Antibody Fv designs against a bacterial DUF1330 domain-containing protein

Target sequence: MLTKRLTLIAALYLHAGREAEFAKFETAAAEIMGRYGGTIERRIGVAPGSGENLPYEVHILSFPDERSFQGYRTDPDLEALGDLRALAIRETVLWLGTELPAYGS

Starting Fv, with heavy (HC) and light (LC) chains each numbered sequentially: VH: EVQLVESGGGLVQPDGSLRLSCAVSGYSKKDLSEWNWIRQAPGKGLEWVASVIGPKVKFYNPSVKGRITISRDDSKNTFYLQMNSLRAEDTAVYYCARKDLDSDINAIDVWGQGTLVTVSS VL: DIQLTQSPSSLSASVGDRVTITCRASQSTYVLYELSVNWYQQKPGKAPKLLIYAADNLQSGVPSRFSGSGSGTDFTLTISSLQPEDFATYYCQQEDGILLTFGQGTKVEIK

Folding the sequences together gives this model.
């Protein structure tokens, strides 16, 4: 049967005023992610005022497997983005998960 | 104090190539900066061309992608704009410009004096 | 893509006049965040110079007669009392994602 992809949920909290630098980091990182079969399946902007201590964006990501994700995490080009990432992103909270069928299926 | 000086402009034939240089002085490696090329056609407004952050993070205006390449040489405190397949609409004054990413200003705060590129028709 | 439209495209004014230039951004796409603008002054034959950053912050060395305001999609640069050295073209600028976008410019001429 088909191998189930690894699913990740990332909550991304930015430093104030760094939305452009975040977009630049994410654009470069998404290209690198693609080398490992990774993709951002859903990119959710979080509405200001919908709660307390809100992330700027929530991403639902997938990779073929954990080995692919670890390859991405340690890619030298991704590591070279570290200063830009740190400038833009204050905190990342990351969860591993599995996509489930819709209710009523 | 950061200062930027452009060079390499001049007259070029259509479909020709030209490489612009931006010499940077007063720059500290501690400071994270975005290095930009911005152009202005005669009598027209400002148009962003390309940016580089660090050695490999590069972005381009879609209007020039595929013909123009930005690069940076840390050993010479210089960044470049390689322009190929030049057309009349590329005639402009080309400015190099710095955005200090470590600053609360977070805007383009230093500009070079510009170098004129003329593509003869 | 964000488009920035300045109004007016040009104006003539006398020394001492109050001058107002507007910048309107096209609507952003997913989240209602305030995108900010920067304002630049460019005199003929010279490079642009930063006047206002983050909508309303005056850059060091810029005279206090300049001010910026606005939020959302509508931004304003005001010169409270026009001086002879203020004849220039003014540009608003915004970053939307990786793209740097300038308004088309507003030329301020002496009457």
């Amino acid at each position: 049967m088909l191998t189930k992809r690894l699913t990740l949920i990332a909550a991304l909290y930015l430093h104030a005023g760094r939305e452009a630098e975040f977009a630049k980091f994410e654009t470069a990182a998404a290209e690198i992610m693609g080398r490992y079969g990774g993709t951002i399946e859903r990119r959710i902007g979080v509405a200001p005022g919908s709660g307390e201590n809100l992330p700027y964006e929530v991403h639902i990501l997938s990779f073929p497997d954990e080995r692919s994700f670890q390859g991405y995490r340690t890619d030298p080009d991704l590591e070279a983005l570290g200063d830009l990432r740190a400038l833009a992103i204050r905190e990342t909270v990351l969860w591993l998960g599995t996509e489930l069928p819709a209710y009523g299926s | 104090e950061v200062q930027l000086v452009e060079s390499g402009g001049g007259l070029v034939q259509p479909d020709g190539s030209l490489r612009l240089s931006c010499a940077v002085s007063g720059y500290s490696k501690k400071d994270l900066s975005e290095w930009n090329w911005i152009r202005q056609a005669p009598g027209k407004g400002l148009e962003w061309v390309a940016s580089v952050i660090g050695p490999k993070v590069k972005f381009y205006n879609p209007s020039v992608k595929g013909r123009i390449t930005i690069s940076r040489d840390d050993s010479k405190n210089t960044f470049y704009l390689q322009m190929n397949s030049l057309r009349a609409e590329d005639t402009a004054v080309y400015y190099c410009a710095r955005k200090d990413l470590d600053s609360d200003i977070n805007a383009i705060d230093v500009w070079g004096q510009g170098t004129l590129v003329t593509v003869s028709s | 893509d964000i488009q920035l439209t300045q109004s007016p495209s040009s104006l003539s004014a006398s020394v001492g006049d109050r001058v107002t230039i507007t910048c309107r951004a096209s609507q952003s796409t997913y989240v209602l965040y305030e995108l900010s603008v920067n304002w630049y002054q460019q005199k003929p034959g010279k490079a642009p110079k930063l006047l206002i950053y983050a909508a309303d912050n005056l850059q060091s060395g810029v005279p206090s007669r300049f001010s910026g305001s606005g939020s959302g999609t509508d931004f304003t640069l005001t010169i409270s009392s026009l001086q002879p050295e203020d004849f220039a073209t003014y540009y608003c600028q915004q970053e939307d994602g990786i793209l740097l976008t300038f308004g088309q410019g507003t030329k301020v001429e002496i009457k």

All structures and binding outcomes here were computed, and none was measured in an experiment.

The first design, HC Leu32Ile/Asn106Asp with LC Gly97Ser, was a far poorer predicted binder than its parent, the starting Fv. In the parent, HC Leu32 lay against target Asp83, HC Asn106 hydrogen-bonded to target Arg18 and the Gly17 backbone, and LC Gly97 grazed target Ala20, Ala23 and Lys24. The mutant could not be placed reliably, leaving the cause unexplained.

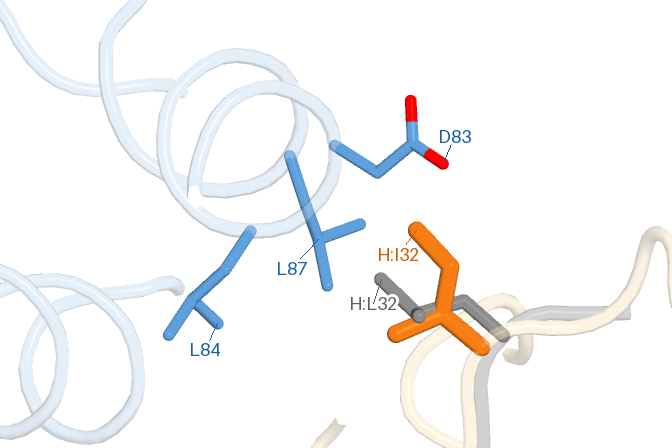
HC Leu32Ile near target Asp83, Leu84 and Leu87, with the old side chain gray, the new one orange and target residues blue. Dashes in these pictures mark polar contacts in a single prediction; some don't hold up in repeat predictions, and the text doesn't count them.

With HC Asn106His and LC Tyr33Val, predicted affinity fell. The histidine kept the hydrogen bond to target Arg18 but lost the one to Gly17. The valine still met target Tyr56, as the tyrosine had, and added Glu19. The lost backbone bond or the smaller LC side chain may have been responsible.

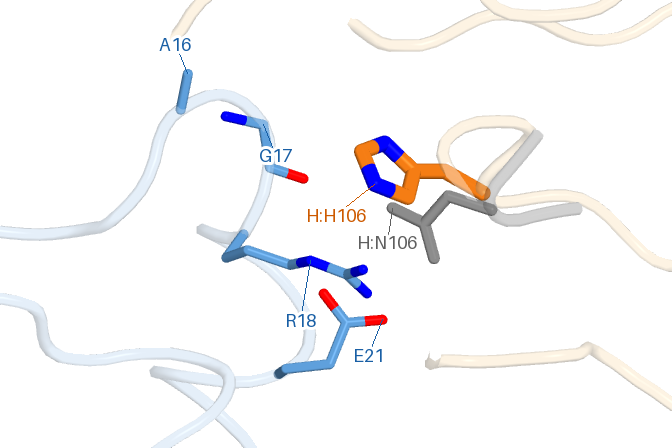
HC Asn106His beside target Ala16, Gly17, Arg18 and Glu21.

HC Val57Ala, in CDR-H2, was predicted to be advantageous and became the parent. Valine had rested on target Leu81, whereas alanine only brushed Ala28, Leu81 and Leu84. Lighter contact does not itself explain a gain, though a smaller residue may have let the loop settle more comfortably against these helical residues.

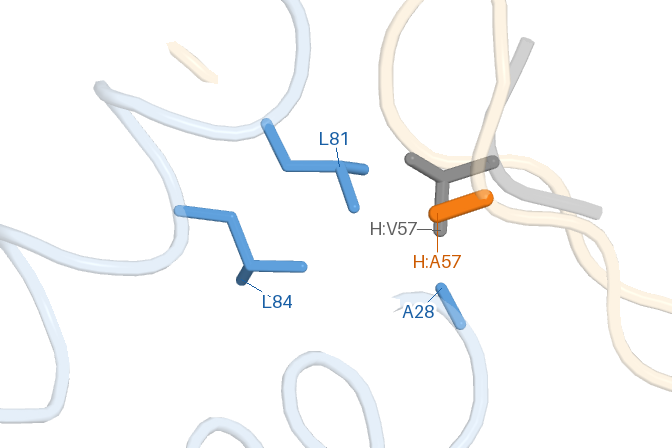
HC Val57Ala with target Ala28, Leu81 and Leu84.

HC Leu32Glu with LC Tyr33Trp/Glu95Asp gave a poorer predicted binder. The tryptophan kept the tyrosine's contacts with target Pro48 and Tyr56, added Leu54 and Pro55, and hydrogen-bonded to the Val46 backbone. LC Asp95 preserved the salt bridge to target Lys24, although LC Ile98 lost contact with that lysine. HC Glu32, however, replaced packing on target Asp83 with a nearby like charge, a plausible cost.

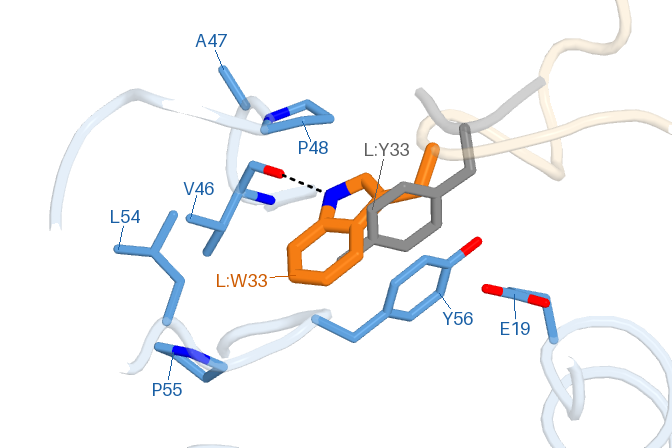
LC Tyr33Trp among target Glu19, Val46, Ala47, Pro48, Leu54, Pro55 and Tyr56.

HC Asn106Arg, in CDR-H3, left predicted affinity about the same. In this parent the asparagine made only glancing contacts. Arginine hydrogen-bonded to the backbone of target Ala16 and Gly17 and lay along Arg18, where repulsion between positive charges may have offset the new bonds. It was not kept.

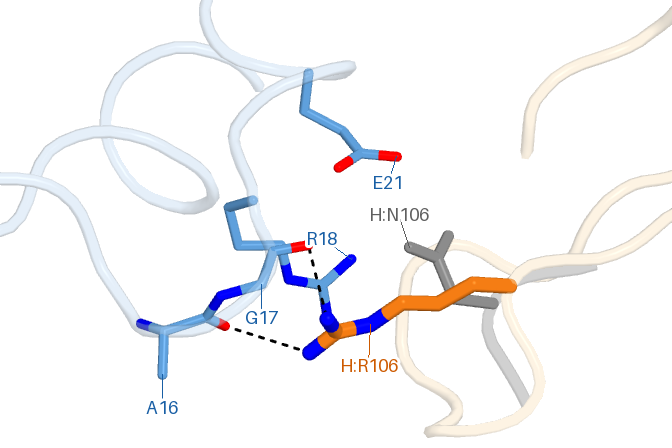
HC Asn106Arg beside target Ala16, Gly17, Arg18 and Glu21.

HC Phe59Val with LC Tyr33Trp/Glu95Asn was predicted to be severely damaging. HC Phe59 had covered target Lys24 and Thr27, and LC Glu95 had paired with Lys24. The mutant docked differently, with LC Trp33 on target Leu6, Leu96 and Thr98 and the other new residues skimming Arg67. Removing both a ring and a charge around Lys24 may have undone the original pose.

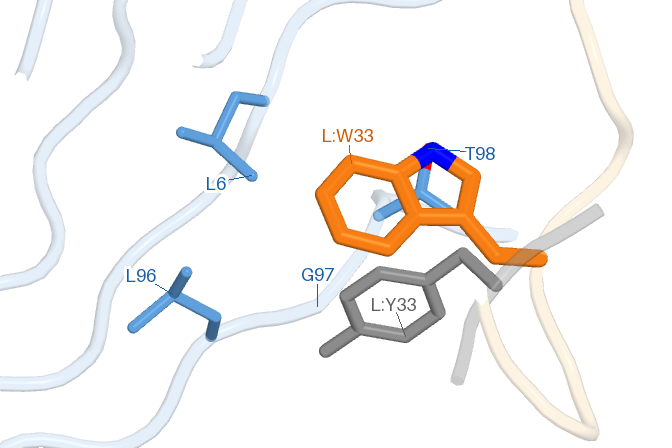
LC Tyr33Trp with target Leu6, Leu96, Gly97 and Thr98, the old binder laid onto the new pose.

LC Val31Phe, in CDR-L1, was predicted to be tolerated. Valine had scarcely reached target Tyr56, while phenylalanine lay across Val46, Ala47 and Pro48, and LC Ile98 gained contact with target Ala23. The added packing brought no clear benefit, so the parent stood.

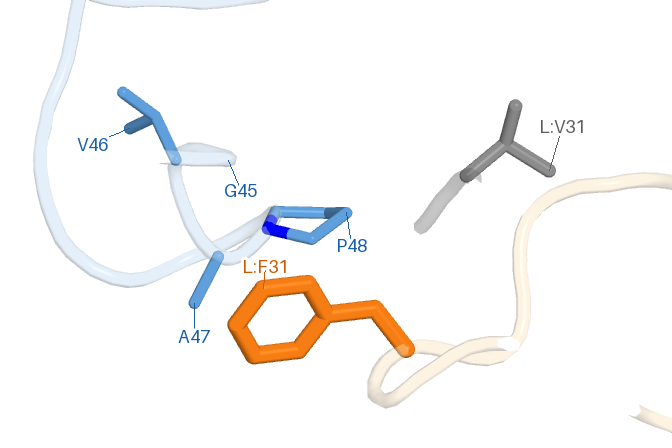
LC Val31Phe with target Gly45, Val46, Ala47 and Pro48, the old binder laid onto the new pose.

Predicted affinity fell sharply for HC Ile53Leu/Phe59Trp/Asn106Arg. HC Ile53 had sat against target Leu84 and HC Phe59 against Lys24 and Thr27, but the mutant yielded no trustworthy complex. Since the arginine had been tolerated alone, suspicion fell on the CDR-H2 mutations, which altered shape and bulk against the target helices.

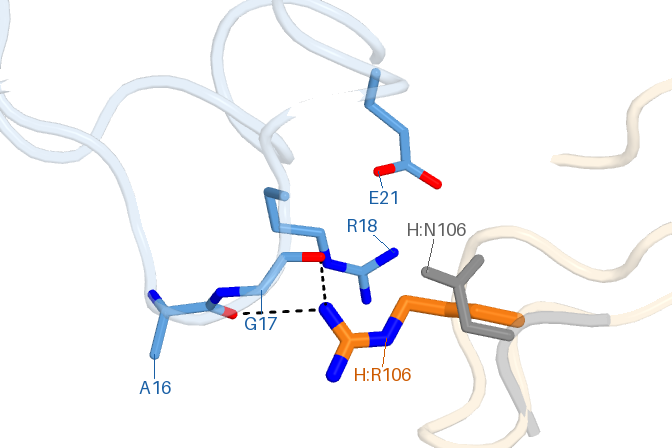
HC Asn106Arg with target Ala16, Gly17, Arg18 and Glu21.

HC Asn106Arg with LC Leu32Arg made a better predicted binder, and both were carried forward. HC Arg106 again bonded to the target Gly17 backbone. LC Leu32 had only packed against target Gly45, Ala47 and Pro48, whereas LC Arg32 lay on Gly45 and Tyr56 and hydrogen-bonded to the backbone of Val46 and Tyr56. LC Tyr33 shifted from target Pro48 and Tyr56 to Ala20, and HC Lys99 lost its salt bridge to target Glu21. As Asn106Arg alone was neutral, the gain probably came from LC Arg32 reaching backbone carbonyls, perhaps helped by the pairing.

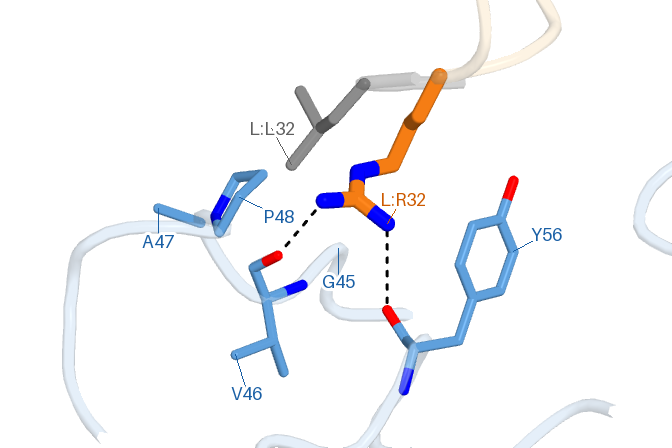
LC Leu32Arg with target Gly45, Val46, Ala47, Pro48 and Tyr56.

LC Glu95Gln, in CDR-L3, made little difference to predicted affinity and was not adopted. The salt bridge to target Lys24 gave way to faint contact with Ala20 and Lys24. Meanwhile LC Arg32 traded its bond to target Val46 for a salt bridge to Glu57, near Arg43. The LC Glu95 bridge thus seemed dispensable, perhaps because HC Glu34 also paired with that lysine.

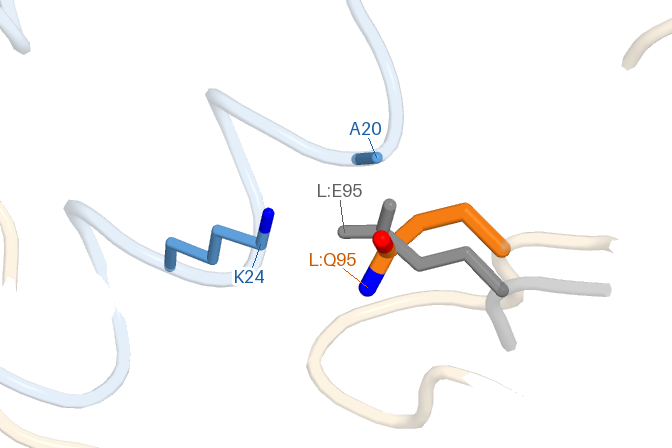
LC Glu95Gln facing target Ala20 and Lys24.

HC Phe59Glu with LC Glu95Gln was a much poorer predicted binder. The new glutamate hardly met target Lys24 and Thr27, where the ring had packed, and the glutamine touched Ala20 without bridging to Lys24. HC Leu32 also lost target Leu84. Because Glu95Gln alone was tolerated, the result pointed to HC Phe59: covering the lysine's hydrocarbon stem apparently mattered more than offering it another charge.

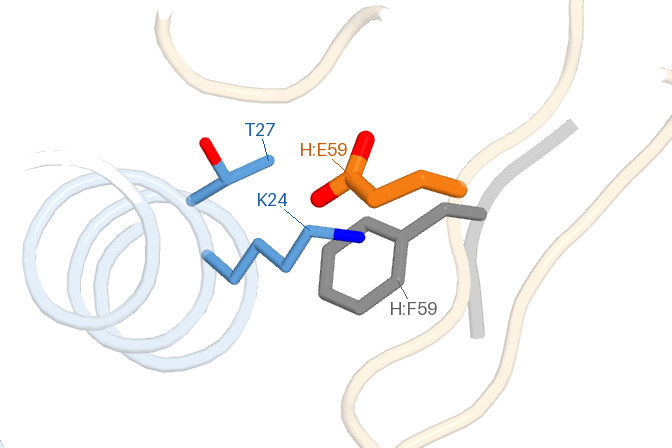
HC Phe59Glu facing target Lys24 and Thr27.

HC Leu32Asn/Glu34Tyr/Arg106Trp lowered predicted affinity greatly. HC Asn32 lost the leucine's contacts with target Asp83, Leu84 and Leu87. HC Tyr34 exchanged the salt bridge to target Lys24 for packing and a hydrogen bond, and HC Trp106 left target Gly17 and Arg18 for Glu21. The bridge from HC Lys56 to target Asp77 also disappeared. With so much disturbed, no single mutation could be blamed.

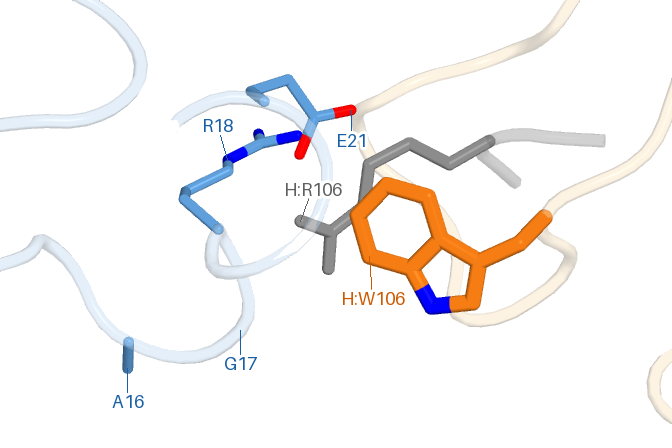
HC Arg106Trp with target Ala16, Gly17, Arg18 and Glu21.

HC Phe59Tyr was predicted to be neutral, and the parent was retained. Tyrosine stayed on target Lys24 and hydrogen-bonded to its backbone, though it no longer packed against Thr27. This fitted a preference for a ring of about phenylalanine's size.

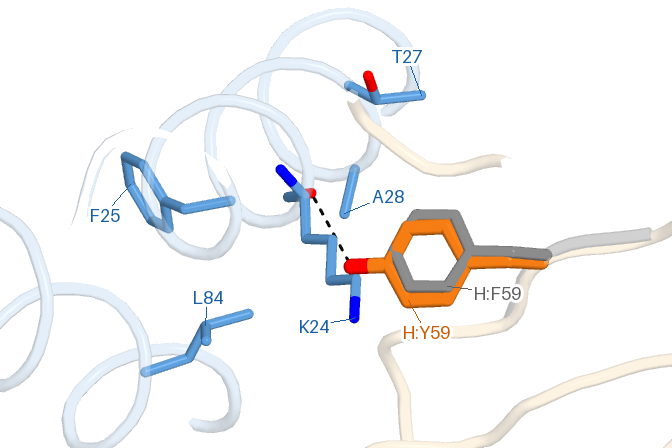
HC Phe59Tyr with target Lys24, Phe25, Thr27, Ala28 and Leu84.

For HC Glu34Phe with LC Arg32Tyr, predicted affinity dropped steeply. HC Phe34 lay against target Lys24 without the salt bridge. LC Tyr32 covered target Gly45 through Pro48 but lost the arginine's backbone hydrogen bonds. Both mutations replaced polar interactions with aromatic packing, and either could have been costly.

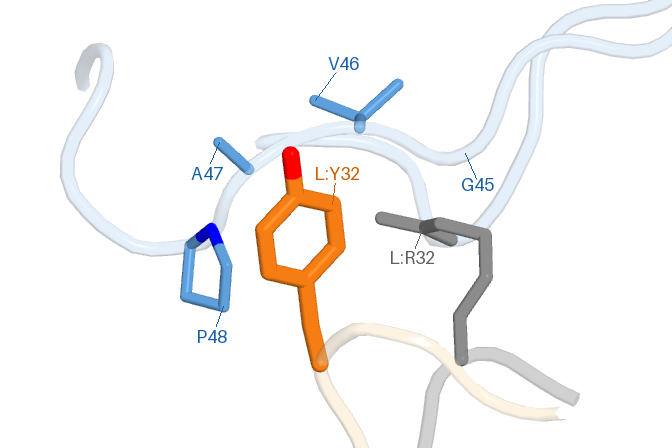
LC Arg32Tyr with target Gly45, Val46, Ala47 and Pro48, the old binder laid onto the new pose.

HC Ala57Phe/Lys99Asp was predicted to be highly damaging. HC Phe57 pressed on target Ala28 and Leu81, which alanine had only brushed. HC Asp99 removed a positive charge near target Lys24 but made no lasting contact. Elsewhere HC Ile53 lost target Leu84, HC Leu101 lost target Leu87, and HC Arg106 lost its backbone bond. The ring may have wedged the surfaces apart, consistent with the earlier gain from alanine, although it was not tested alone.

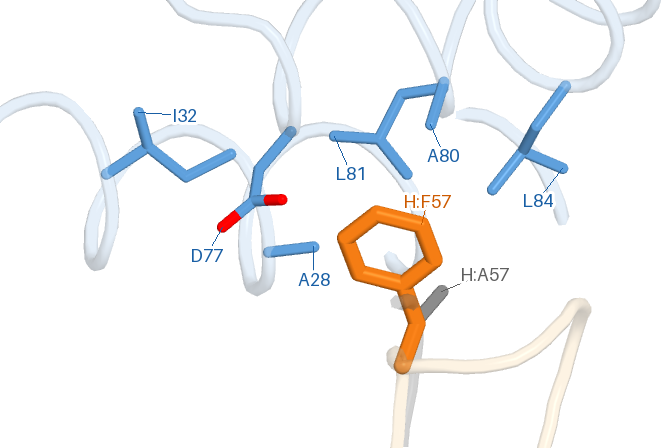
HC Ala57Phe among target Ala28, Ile32, Asp77, Ala80, Leu81 and Leu84.

With HC Lys56Ile and LC Glu34Lys/Leu99Thr, predicted affinity rose, and all three were kept. HC Lys56 had touched target Ala80 and formed a salt bridge with Asp77, whereas isoleucine packed against Asp77 and Leu81. Neither LC position held a persistent target contact before or after. Nonpolar contact with Leu81 was a plausible source of the gain, but indirect LC effects could not be excluded.

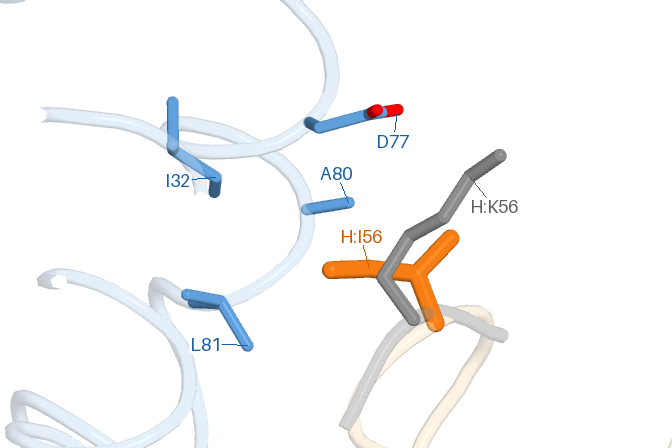
HC Lys56Ile with target Ile32, Asp77, Ala80 and Leu81.

That design was the best overall and a far better predicted binder than the start, with a confidently modelled interface. It carried HC Lys56Ile/Val57Ala/Asn106Arg and LC Leu32Arg/Glu34Lys/Leu99Thr.

Final sequence: VH: EVQLVESGGGLVQPDGSLRLSCAVSGYSKKDLSEWNWIRQAPGKGLEWVASVIGPIAKFYNPSVKGRITISRDDSKNTFYLQMNSLRAEDTAVYYCARKDLDSDIRAIDVWGQGTLVTVSS VL: DIQLTQSPSSLSASVGDRVTITCRASQSTYVRYKLSVNWYQQKPGKAPKLLIYAADNLQSGVPSRFSGSGSGTDFTLTISSLQPEDFATYYCQQEDGITLTFGQGTKVEIK

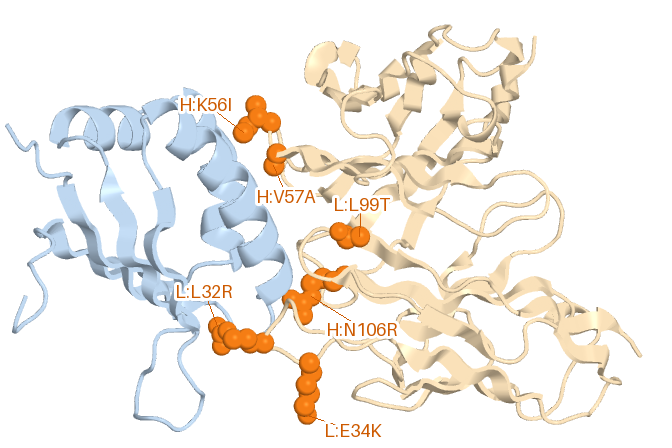
The final complex, with the target pale blue, the binder pale orange and side chains that differ from the start as orange spheres.

The predictions favored surrounding target Lys24 with a phenylalanine or tyrosine at HC 59, aliphatic packing from HC Ile53 and LC Ile98, and an acid at HC 34, while the acid at LC 95 could be spared. The target helix spanning Asp77 to Leu87 suited aliphatic residues at HC 32, 53, 56 and 101, with a small alanine at HC 57. Arginine at LC 32 suited the backbone around target Tyr56, and asparagine or arginine at HC 106 served near target Gly17 and Arg18. Extra aromatic bulk in CDR-L1 brought no evident gain. The clearest thing to avoid was an acid in place of the HC 59 ring. Polar residues at HC 32, aromatics at HC 34 and bulk at HC 57 also looked unfavorable, though each was seen only alongside other mutations.